Q: How can an antibody grip a patch where a strand turns into a helix, mixing exposed backbone, prolines and side chains of both charges?

A: It has to replace the water around polar groups with suitable partners while covering the nonpolar ones. Nothing here comes from an assay: structures and binding effects alike are a model's predictions.

Q: The target is an HPF/RaiA family ribosome-associated protein from Burkholderiales: MQVLFKPRHPQAIDLREMTERRVRFVLRRLGQTIPRAEIQMSDVNGPRGGADKRCQVALHTDGLRPVVVSSAAGDWRTALDDALARAARFLLRLRRRSTDSRRLRQRPIQYEL

The starting antibody Fv is: VH: QVQLVQSGAEVKKPGSSVKVSCKASGGTFSRHLLSWVRQAPGQGLEWMGWIFSYYRDTNYAQKFQGRVIITADESSNTAYMELNSLKSEDTAVYYCAKAGSRYSSGSSNSLSYAFDIWGQGTMVTVSS VL: DIVLTQTPLSLPVSLGDQASISCRSSQSLLYSDGETYFHWYLQKPGQSPKLLIYKASNRASGVPDRFSGSGSGTDFTLKISRVEAEDLGVYFCSQVGKDMRYTFGAGTKLELK

Backbone model:
């Protein structure tokens, strides 16, 4: 899984290593199905204090449009973790629907030796 | 110790493109923001965009989005700025500039991304 | 984009005078980390710009102590306690913040009366 990091705030520039570790940890069970993850860190309102740190997660998968999720929090670690959790849950729901659709369309019995 | 040396002056016709080079010596820019900044004759400074080679990332000023392409060749320690669809108002001196980062002065953000090293400038004249 | 407004645009002085240059930001530059991504540059005639003050108040290497920067939020000031001939040129304020995009003020020309 390739992790692309796009820092869009001075405070975010040095967060690549933390970001990559969190992405690989949270998506460890899905990593084979996600060739590329893009993480953008920005500030939505400037310095007012509070939940103004935005993290956008885009998960690229084969044969599907990217899963794109955004979260905001008081710090980028919290925004990243929330966005990753939501993106992972969404991707898992899409996989269950696709698997259920193939099963409901009746699959032949496979003989594997 | 780091120096930024730019390519020579150019004269271009309207509608053409220009590609200016910026070579670092005595160090590298790959772990720093490298920006392009222009100055029309008798005018102020105008930031065009930056490249961060280590992240393979670029960011452009809205005014230049779609006309400017900033690239780097890490093997030659050289960055490039290409400006397309040139007009007479693009006549300016074009500077490359390196921002200070956590790898400057031994601190994680000691210069707060100020431009600490500037190239000598490249005059680009667009005339018909 | 964040607009920086410098005043005055031209500052005629005599050698030995105190000089004061203002820069006002269209948005607060006070970020939650306490860092200020606001800088001053001097461009002498026929030269590239040179870093003068970084983080609003810190002198760059080799800058005489007659230069001082102050301010936070939206209002920033550069002072020269005693102008010397080598101080003549154009002073630019600059910021980098939201979206990691730089902007410059229009410049203040410090010149002899």
């Amino acid at each position: 899984m390739q992790v692309l990091f796009k820092p869009r705030h001075p405070q975010a520039i040095d967060l690549r290593e933390m970001t990559e570790r969190r992405v690989r940890f949270v998506l460890r069970r899905l990593g084979q199905t996600i060739p590329r993850a893009e993480i953008q860190m920005s500030d939505v309102n400037g310095p007012r204090g509070g939940a103004d740190k935005r993290c956008q997660v885009a998960l690229h998968t084969d044969g599907l449009r990217p899963v794109v999720v955004s979260s905001a929090a008081g710090d980028w670690r919290t925004a990243l973790d929330d966005a990753l959790a939501r993106a992972a849950r969404f991707l898992l729901r899409l996989r269950r629907r696709s698997t259920d659709s193939r099963r409901l369309r009746q699959r032949p019995i496979q003989y594997e030796l | 110790q780091v120096q930024l040396v730019q390519s020579g002056a150019e004269v271009k016709k309207p509608g053409s493109s220009v590609k200016v080079s910026c070579k670092a010596s005595g160090g590298t820019f790959s772990r720093h923001l490298l920006s392009w900044v222009r100055q029309a004759p008798g005018q102020g400074l105008e930031w065009m965009g930056w490249i961060f080679s280590y992240y393979r990332d670029t960011n452009y000023a809205q005014k230049f989005q779609g006309r400017v392409i900033i690239t780097a060749d890490e093997s030659s320690n050289t960055a490039y700025m290409e400006l397309n669809s040139l007009k007479s108002e693009d006549t300016a001196v074009y500077y490359c500039a390196k921002a200070g980062s956590r790898y400057s002065s031994g601190s994680s953000n000691s210069l707060s991304y100020a431009f600490d090293i500037w190239g000598q400038g490249t005059m680009v004249t667009v005339s018909s | 984009d964040i607009v920086l407004t410098q005043t005055p645009l031209s500052l005629p002085v005599s050698l030995g005078d105190q000089a004061s240059i203002s820069c006002r930001s269209s948005q607060s530059l006070l970020y939650s980390d306490g860092e200020t991504y606001f800088h001053w540059y001097l461009q002498k005639p026929g030269q590239s710009p040179k870093l003068l003050i970084y983080k609003a108040s810190n002198r760059a290497s080799g800058v005489p102590d007659r230069f001082s920067g102050s301010g936070s939020g939206t209002d920033f000031t550069l002072k020269i306690s005693r102008v010397e001939a080598e101080d003549l040129g154009v002073y630019f304020c600059s910021q980098v913040g939201k979206d990691m995009r730089y902007t410059f003020g229009a410049g203040t020309k410090l010149e002899l009366k």

HC and LC mark its heavy and light chains, each numbered sequentially; unprefixed residues are the target's. What does HC Tyr55Glu/HC Tyr113His/LC Ser32Tyr do?

A: Predicted affinity rises over the start, which has no reliable pose, and this becomes the best design so far. HC Glu55, in CDR-H2, lies against Phe5, hydrogen-bonds to its backbone and forms a salt bridge with Arg16. HC His113, in CDR-H3, hydrogen-bonds to the Pro10 backbone and rests on Pro10 and Ile13. LC Tyr32, in CDR-L1, makes no lasting contact. The heavy-chain pair seems the likelier cause, though neither substitution is isolated.

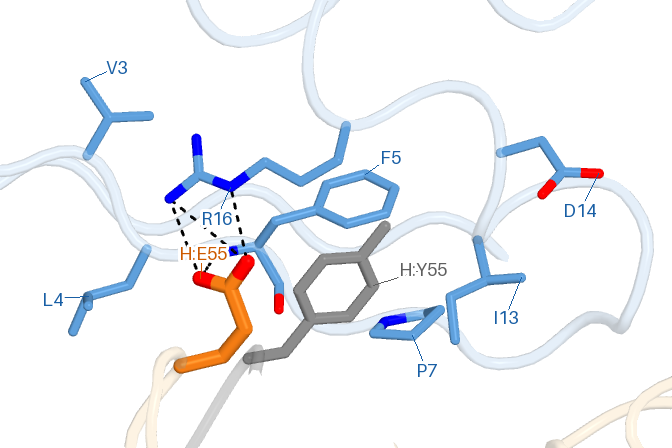
HC Tyr55Glu near Phe5 and Arg16, with the old side chain gray, the new one orange and target residues blue. Here and below, any dashes link polar atoms that lie close in one sampled model; the description keeps to bonds found in a majority of the models.

Q: Building on that, what about HC Tyr54Thr/LC Tyr37Trp/LC Gly97Pro?

A: The variant is predicted to bind far worse and cannot be placed reliably. LC Tyr37 had covered Pro10 and Gln11, while LC Gly97 grazed His9 and Pro10, and HC Tyr54 grazed Leu4 and Arg16. A larger ring or a stiffer CDR-L3 may spoil the fit around Pro10.

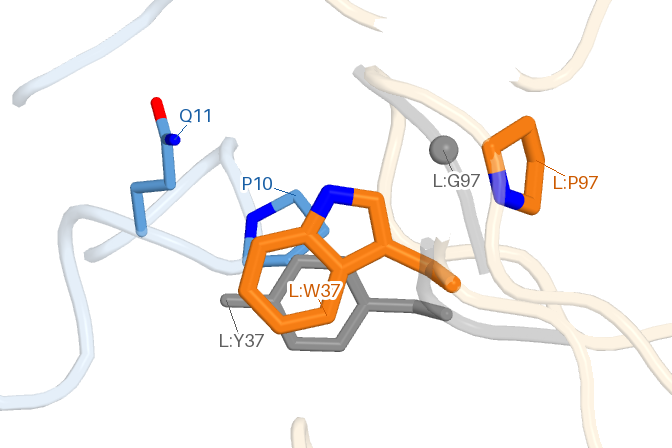
LC Tyr37Trp and LC Gly97Pro beside Pro10 and Gln11.

Q: And LC Ser28Ala/LC Tyr31His, both in CDR-L1?

A: Predicted affinity falls sharply, with no dependable pose. LC Ser28 had no regular partner, but LC Tyr31 lay against His9, so the smaller, more polar ring is the likelier culprit.

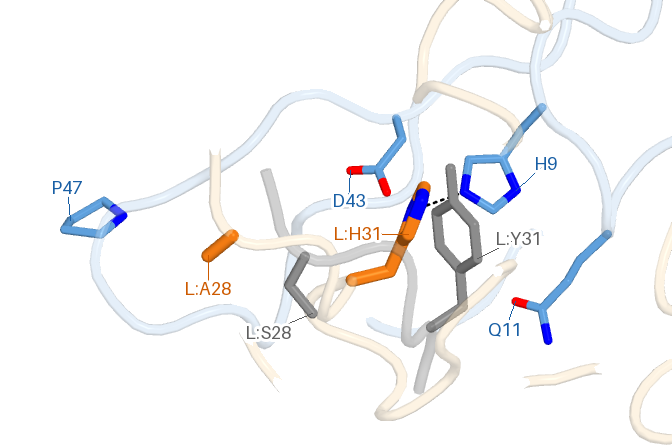
LC Tyr31His and LC Ser28Ala with His9 and Gln11.

Q: How does HC Glu55Tyr/HC Leu111Asn/HC His113Gln fare?

A: It is predicted to bind worse, and its placement is uncertain. HC Leu111 only brushed Asp14. Replacing the other two side chains probably matters more, since they supplied the Arg16 salt bridge and hydrogen bonds to the target's backbone.

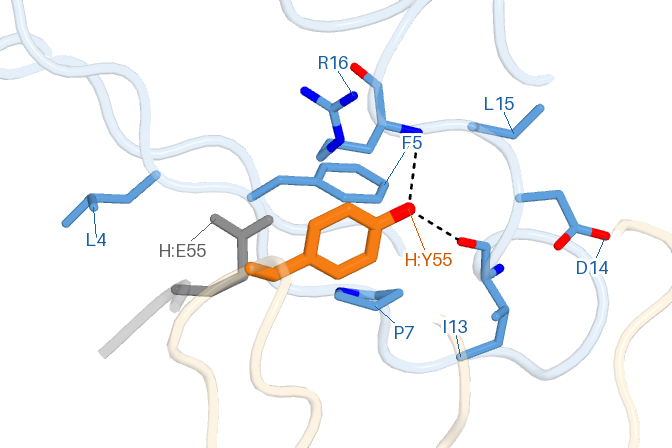
HC Glu55Tyr near Phe5, Pro7 and Arg16.

Q: What happens with LC Tyr31Leu/LC Asp99Arg?

A: Predicted affinity falls steeply, and no clear pose emerges. Leucine removes the aromatic ring from His9. LC Asp99, in CDR-L3, shared a backbone-to-backbone hydrogen bond with Arg8; arginine could in principle keep that, but may be repelled by Arg8. Either substitution could be responsible.

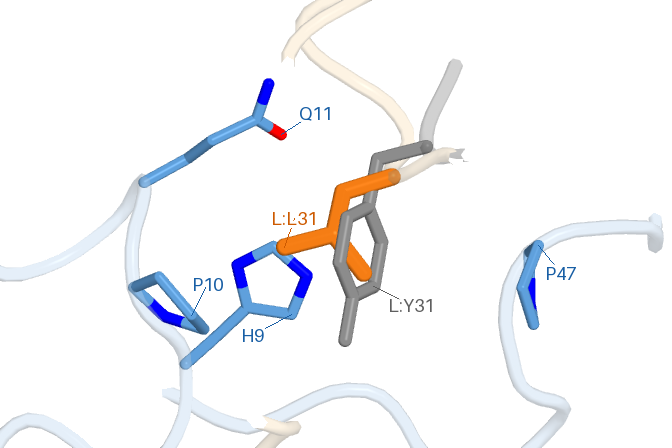
LC Tyr31Leu, overlaid on the earlier pose, by His9, Pro10 and Gln11.

Q: What about HC Glu55Trp/HC Asp57Glu?

A: This pair is predicted to bind much worse, without a settled pose. Tryptophan cannot form the salt bridge to Arg16. HC Asp57 had leaned on Lys6 and paired with Arg8; glutamate keeps the charge but may carry it too far out.

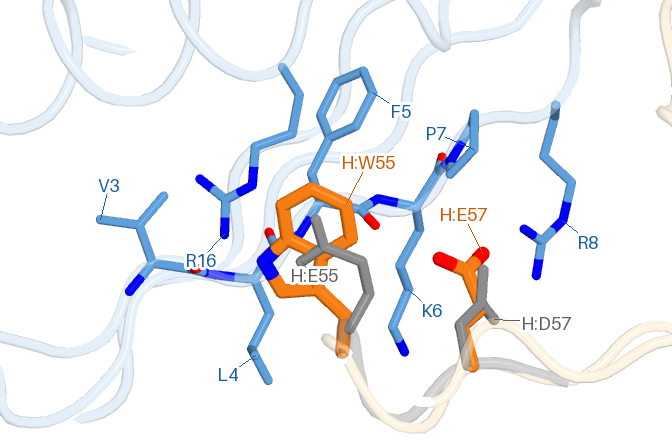
HC Glu55Trp/HC Asp57Glu on the earlier pose, with Phe5, Lys6, Arg8 and Arg16.

Q: And HC Asp57Ser/LC Gly97Lys/LC Asp99Asn?

A: There is a large fall in predicted affinity, and the pose becomes unreliable. Two acids near Arg8 disappear, including its salt-bridge partner, and lysine arrives where glycine skimmed His9 and Pro10. Both charge and crowding are plausible causes.

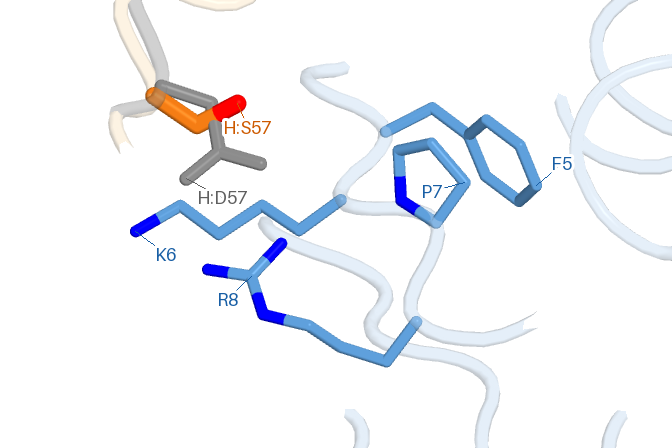
HC Asp57Ser superimposed on the earlier pose beside Lys6 and Arg8.

Q: What does LC Asp33Glu do alone?

A: Predicted affinity rises greatly, making this the best design so far. LC Asp33 only grazed Gln11, and the glutamate has no persistent contact. Its neighbour LC Tyr32, however, now lies against His9, hydrogen-bonds to Asp52 and uses its own backbone to bond with Gln11. The benefit therefore looks indirect, perhaps through a shift in how CDR-L1 sits.

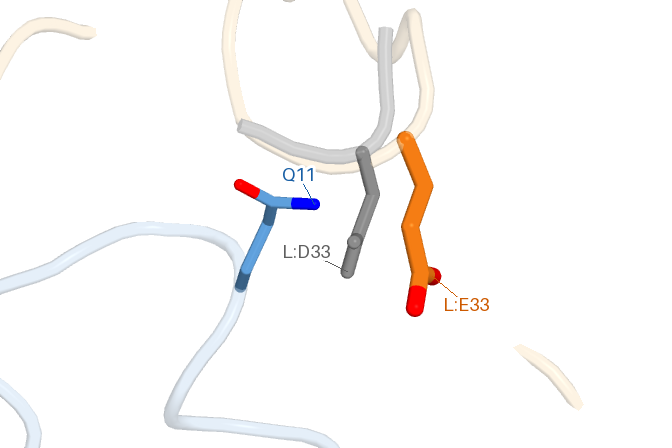
LC Asp33Glu with Gln11.

Q: How about HC Tyr103Asn, in CDR-H3?

A: Predicted affinity is about the same, and the substitution is not kept. The tyrosine rested on Arg16, whereas asparagine finds no steady partner. HC Glu55 gains packing against Arg16, and LC Tyr32 against Asp52, which may compensate.

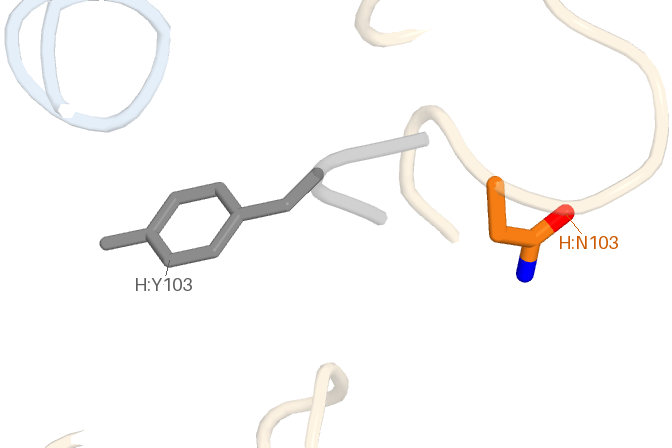
HC Tyr103Asn, with the old binder laid onto the new pose and no target residue close enough to draw.

Q: What comes of HC Asp57Met?

A: The variant is predicted to bind far worse, with no trustworthy pose. Methionine might still lie along Lys6, but it cannot pair with Arg8. This single substitution suggests that the aspartate is important in its own right.

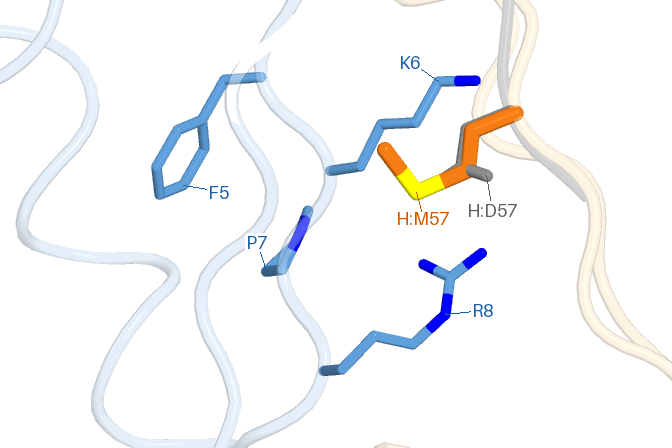
HC Asp57Met placed on the earlier pose near Lys6 and Arg8.

Q: And HC Asp57Ile/HC Ser105Lys?

A: Again predicted affinity falls a long way, leaving the placement uncertain. Isoleucine offers Arg8 no charge, and lysine replaces a CDR-H3 serine that hydrogen-bonded to Glu17. Losing the aspartate may be enough, so the lysine's effect is unknown.

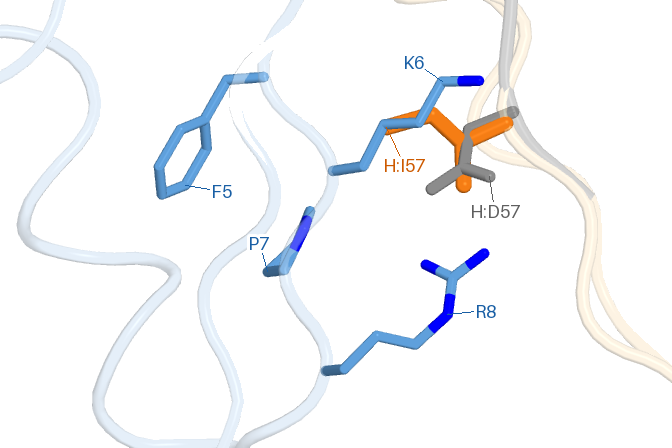
HC Asp57Ile overlaid on the earlier pose with Lys6, Pro7 and Arg8.

Q: What about HC Thr58Phe/HC Tyr103Glu?

A: Predicted affinity is essentially unchanged, so neither is carried forward. The backbone of HC Thr58 hydrogen-bonded to Arg8, which phenylalanine merely brushes. HC Glu103 gives up the ring's contact with Arg16 and forms no salt bridge in return. Both positions appear tolerant.

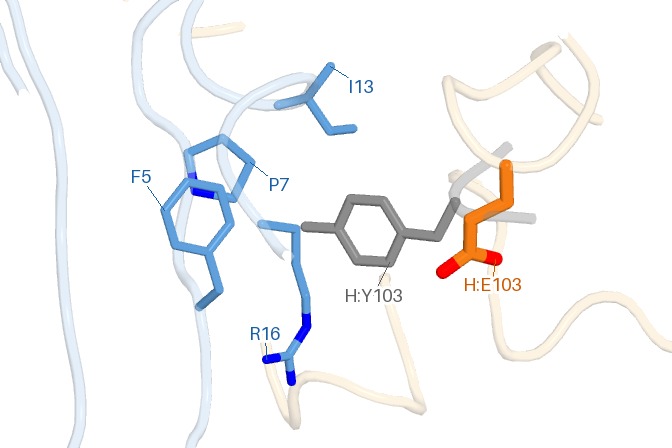
HC Tyr103Glu with Phe5, Ile13 and Arg16.

Q: How does LC Tyr32Arg/LC Tyr37Asn turn out?

A: It is predicted to bind much worse and lacks a clear pose. LC Tyr32 had nestled among His9, Gln11, Lys53 and Trp76, with hydrogen bonds to Gln11, Asp43 and Asp52. Arginine might suit those acids but be repelled by Lys53, while LC Asn37 has no ring to cover Pro10 and Gln11. The two effects cannot be separated.

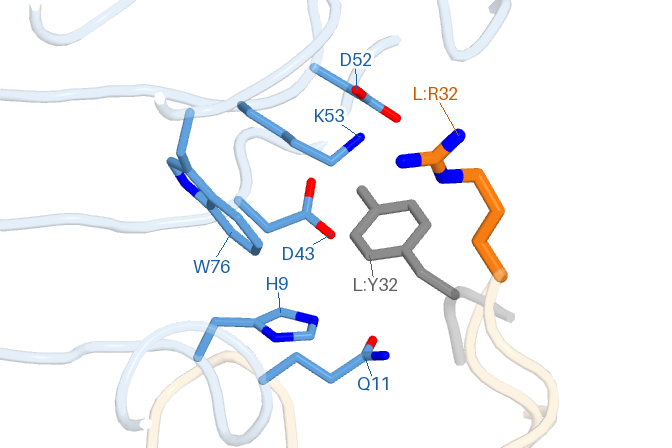
LC Tyr32Arg on the earlier pose among His9, Asp43, Asp52, Lys53 and Trp76.

Q: And HC Leu111Val/LC Tyr32Ser?

A: This variant is predicted to bind better and becomes the best design so far. The restored serine keeps the backbone hydrogen bond to Gln11 and adds another bond to it, while giving up the tyrosine's wider contacts. Neither HC Leu111 nor its valine replacement steadily touches the target. Elsewhere, HC Arg31 gains packing and a backbone hydrogen bond with Arg16, despite their like charges; HC Phe52 leaves Ile13, and HC Arg56 leaves Gln2 and Leu4. The antibody seems to resettle, but the contacts do not clearly explain the gain.

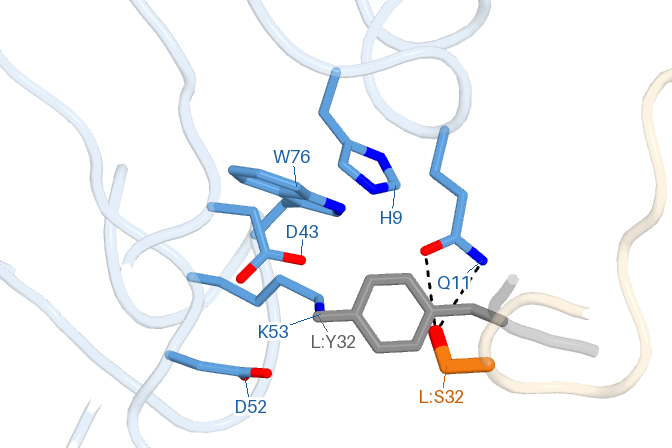
LC Tyr32Ser with His9, Gln11, Asp52 and Trp76.

Q: What does HC Tyr54Phe/LC Val96Tyr/LC Gly97Asn do?

A: Predicted affinity falls heavily, with no reliable pose. HC Tyr54, which lay against Gln2 and Leu4, loses only its hydroxyl. LC Val96 and LC Gly97 both skimmed Pro10, so enlarging them may crowd it, although the hydroxyl could matter too.

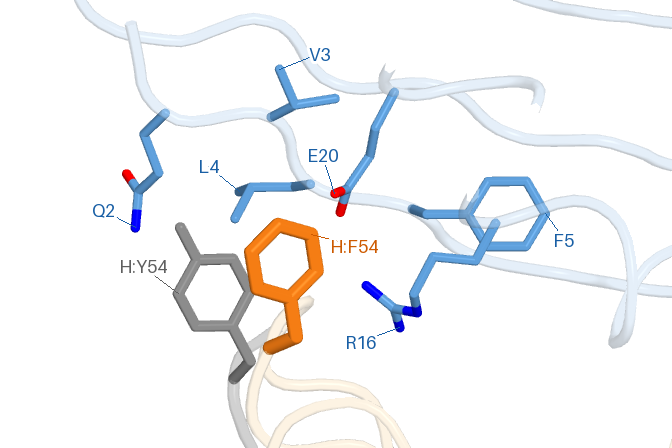
HC Tyr54Phe laid onto the earlier pose near Gln2 and Leu4.

Q: What about HC His113Glu?

A: It is predicted to bind far worse, and no convincing pose remains. Histidine rested on Pro10 and Ile13 and hydrogen-bonded to the Pro10 backbone. A proline's backbone can only accept such a bond, and charged glutamate cannot donate one. Since tyrosine and glutamine here also appear only in poorer designs, a compact ring bearing a donor may fit best.

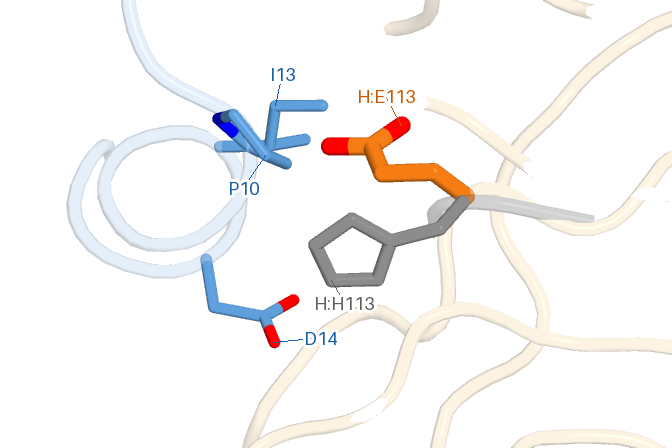
HC His113Glu on the earlier pose beside Pro10, Ile13 and Asp14.

Q: Which design is best overall?

A: The one carrying HC Tyr55Glu/HC Leu111Val/HC Tyr113His/LC Asp33Glu, with LC Ser32 as it began. It is predicted to bind far better than the start, with a confidently modelled interface: VH: QVQLVQSGAEVKKPGSSVKVSCKASGGTFSRHLLSWVRQAPGQGLEWMGWIFSYERDTNYAQKFQGRVIITADESSNTAYMELNSLKSEDTAVYYCAKAGSRYSSGSSNSVSHAFDIWGQGTMVTVSS VL: DIVLTQTPLSLPVSLGDQASISCRSSQSLLYSEGETYFHWYLQKPGQSPKLLIYKASNRASGVPDRFSGSGSGTDFTLKISRVEAEDLGVYFCSQVGKDMRYTFGAGTKLELK

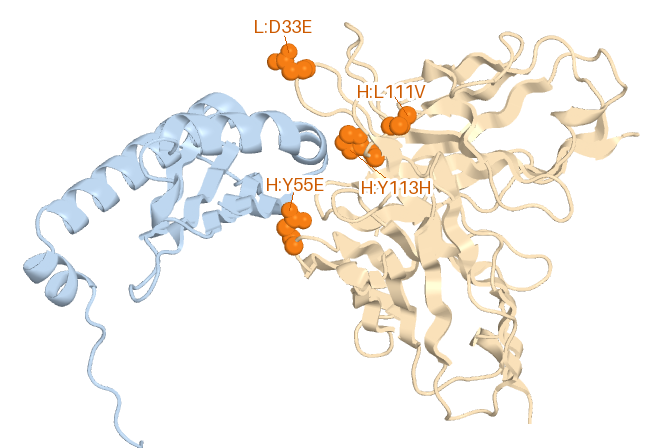
The final complex, with the target pale blue, the binder pale orange and side chains that differ from the start as orange spheres.

Q: So what does this target want from a binder?

A: The predictions favor acids in CDR-H2: HC Asp57 for Lys6 and Arg8, and HC Glu55 for Arg16 and the Phe5 backbone. They also favor a compact donor ring, HC His113, against Pro10 and Ile13. Single substitutions support HC Asp57 and HC His113 most directly.

Around these, aromatic and nonpolar side chains supply the modelled packing: HC Tyr54 on Gln2 and Leu4, HC Phe52 on Pro7, and LC Tyr31, LC Tyr37 and LC Met100 around Pro10. Small polar side chains add hydrogen bonds, HC Ser110 and HC Ser112 to Asp14 and LC Ser32 to Gln11, while HC Arg31 pairs with Glu20. LC Glu33 is favored even without a contact of its own.

The predictions argue against removing the CDR-H2 acids or putting an acid in place of HC His113. More tentatively, because those substitutions come in groups, they disfavor replacing LC Tyr31 or LC Tyr37 and adding bulk at LC Gly97.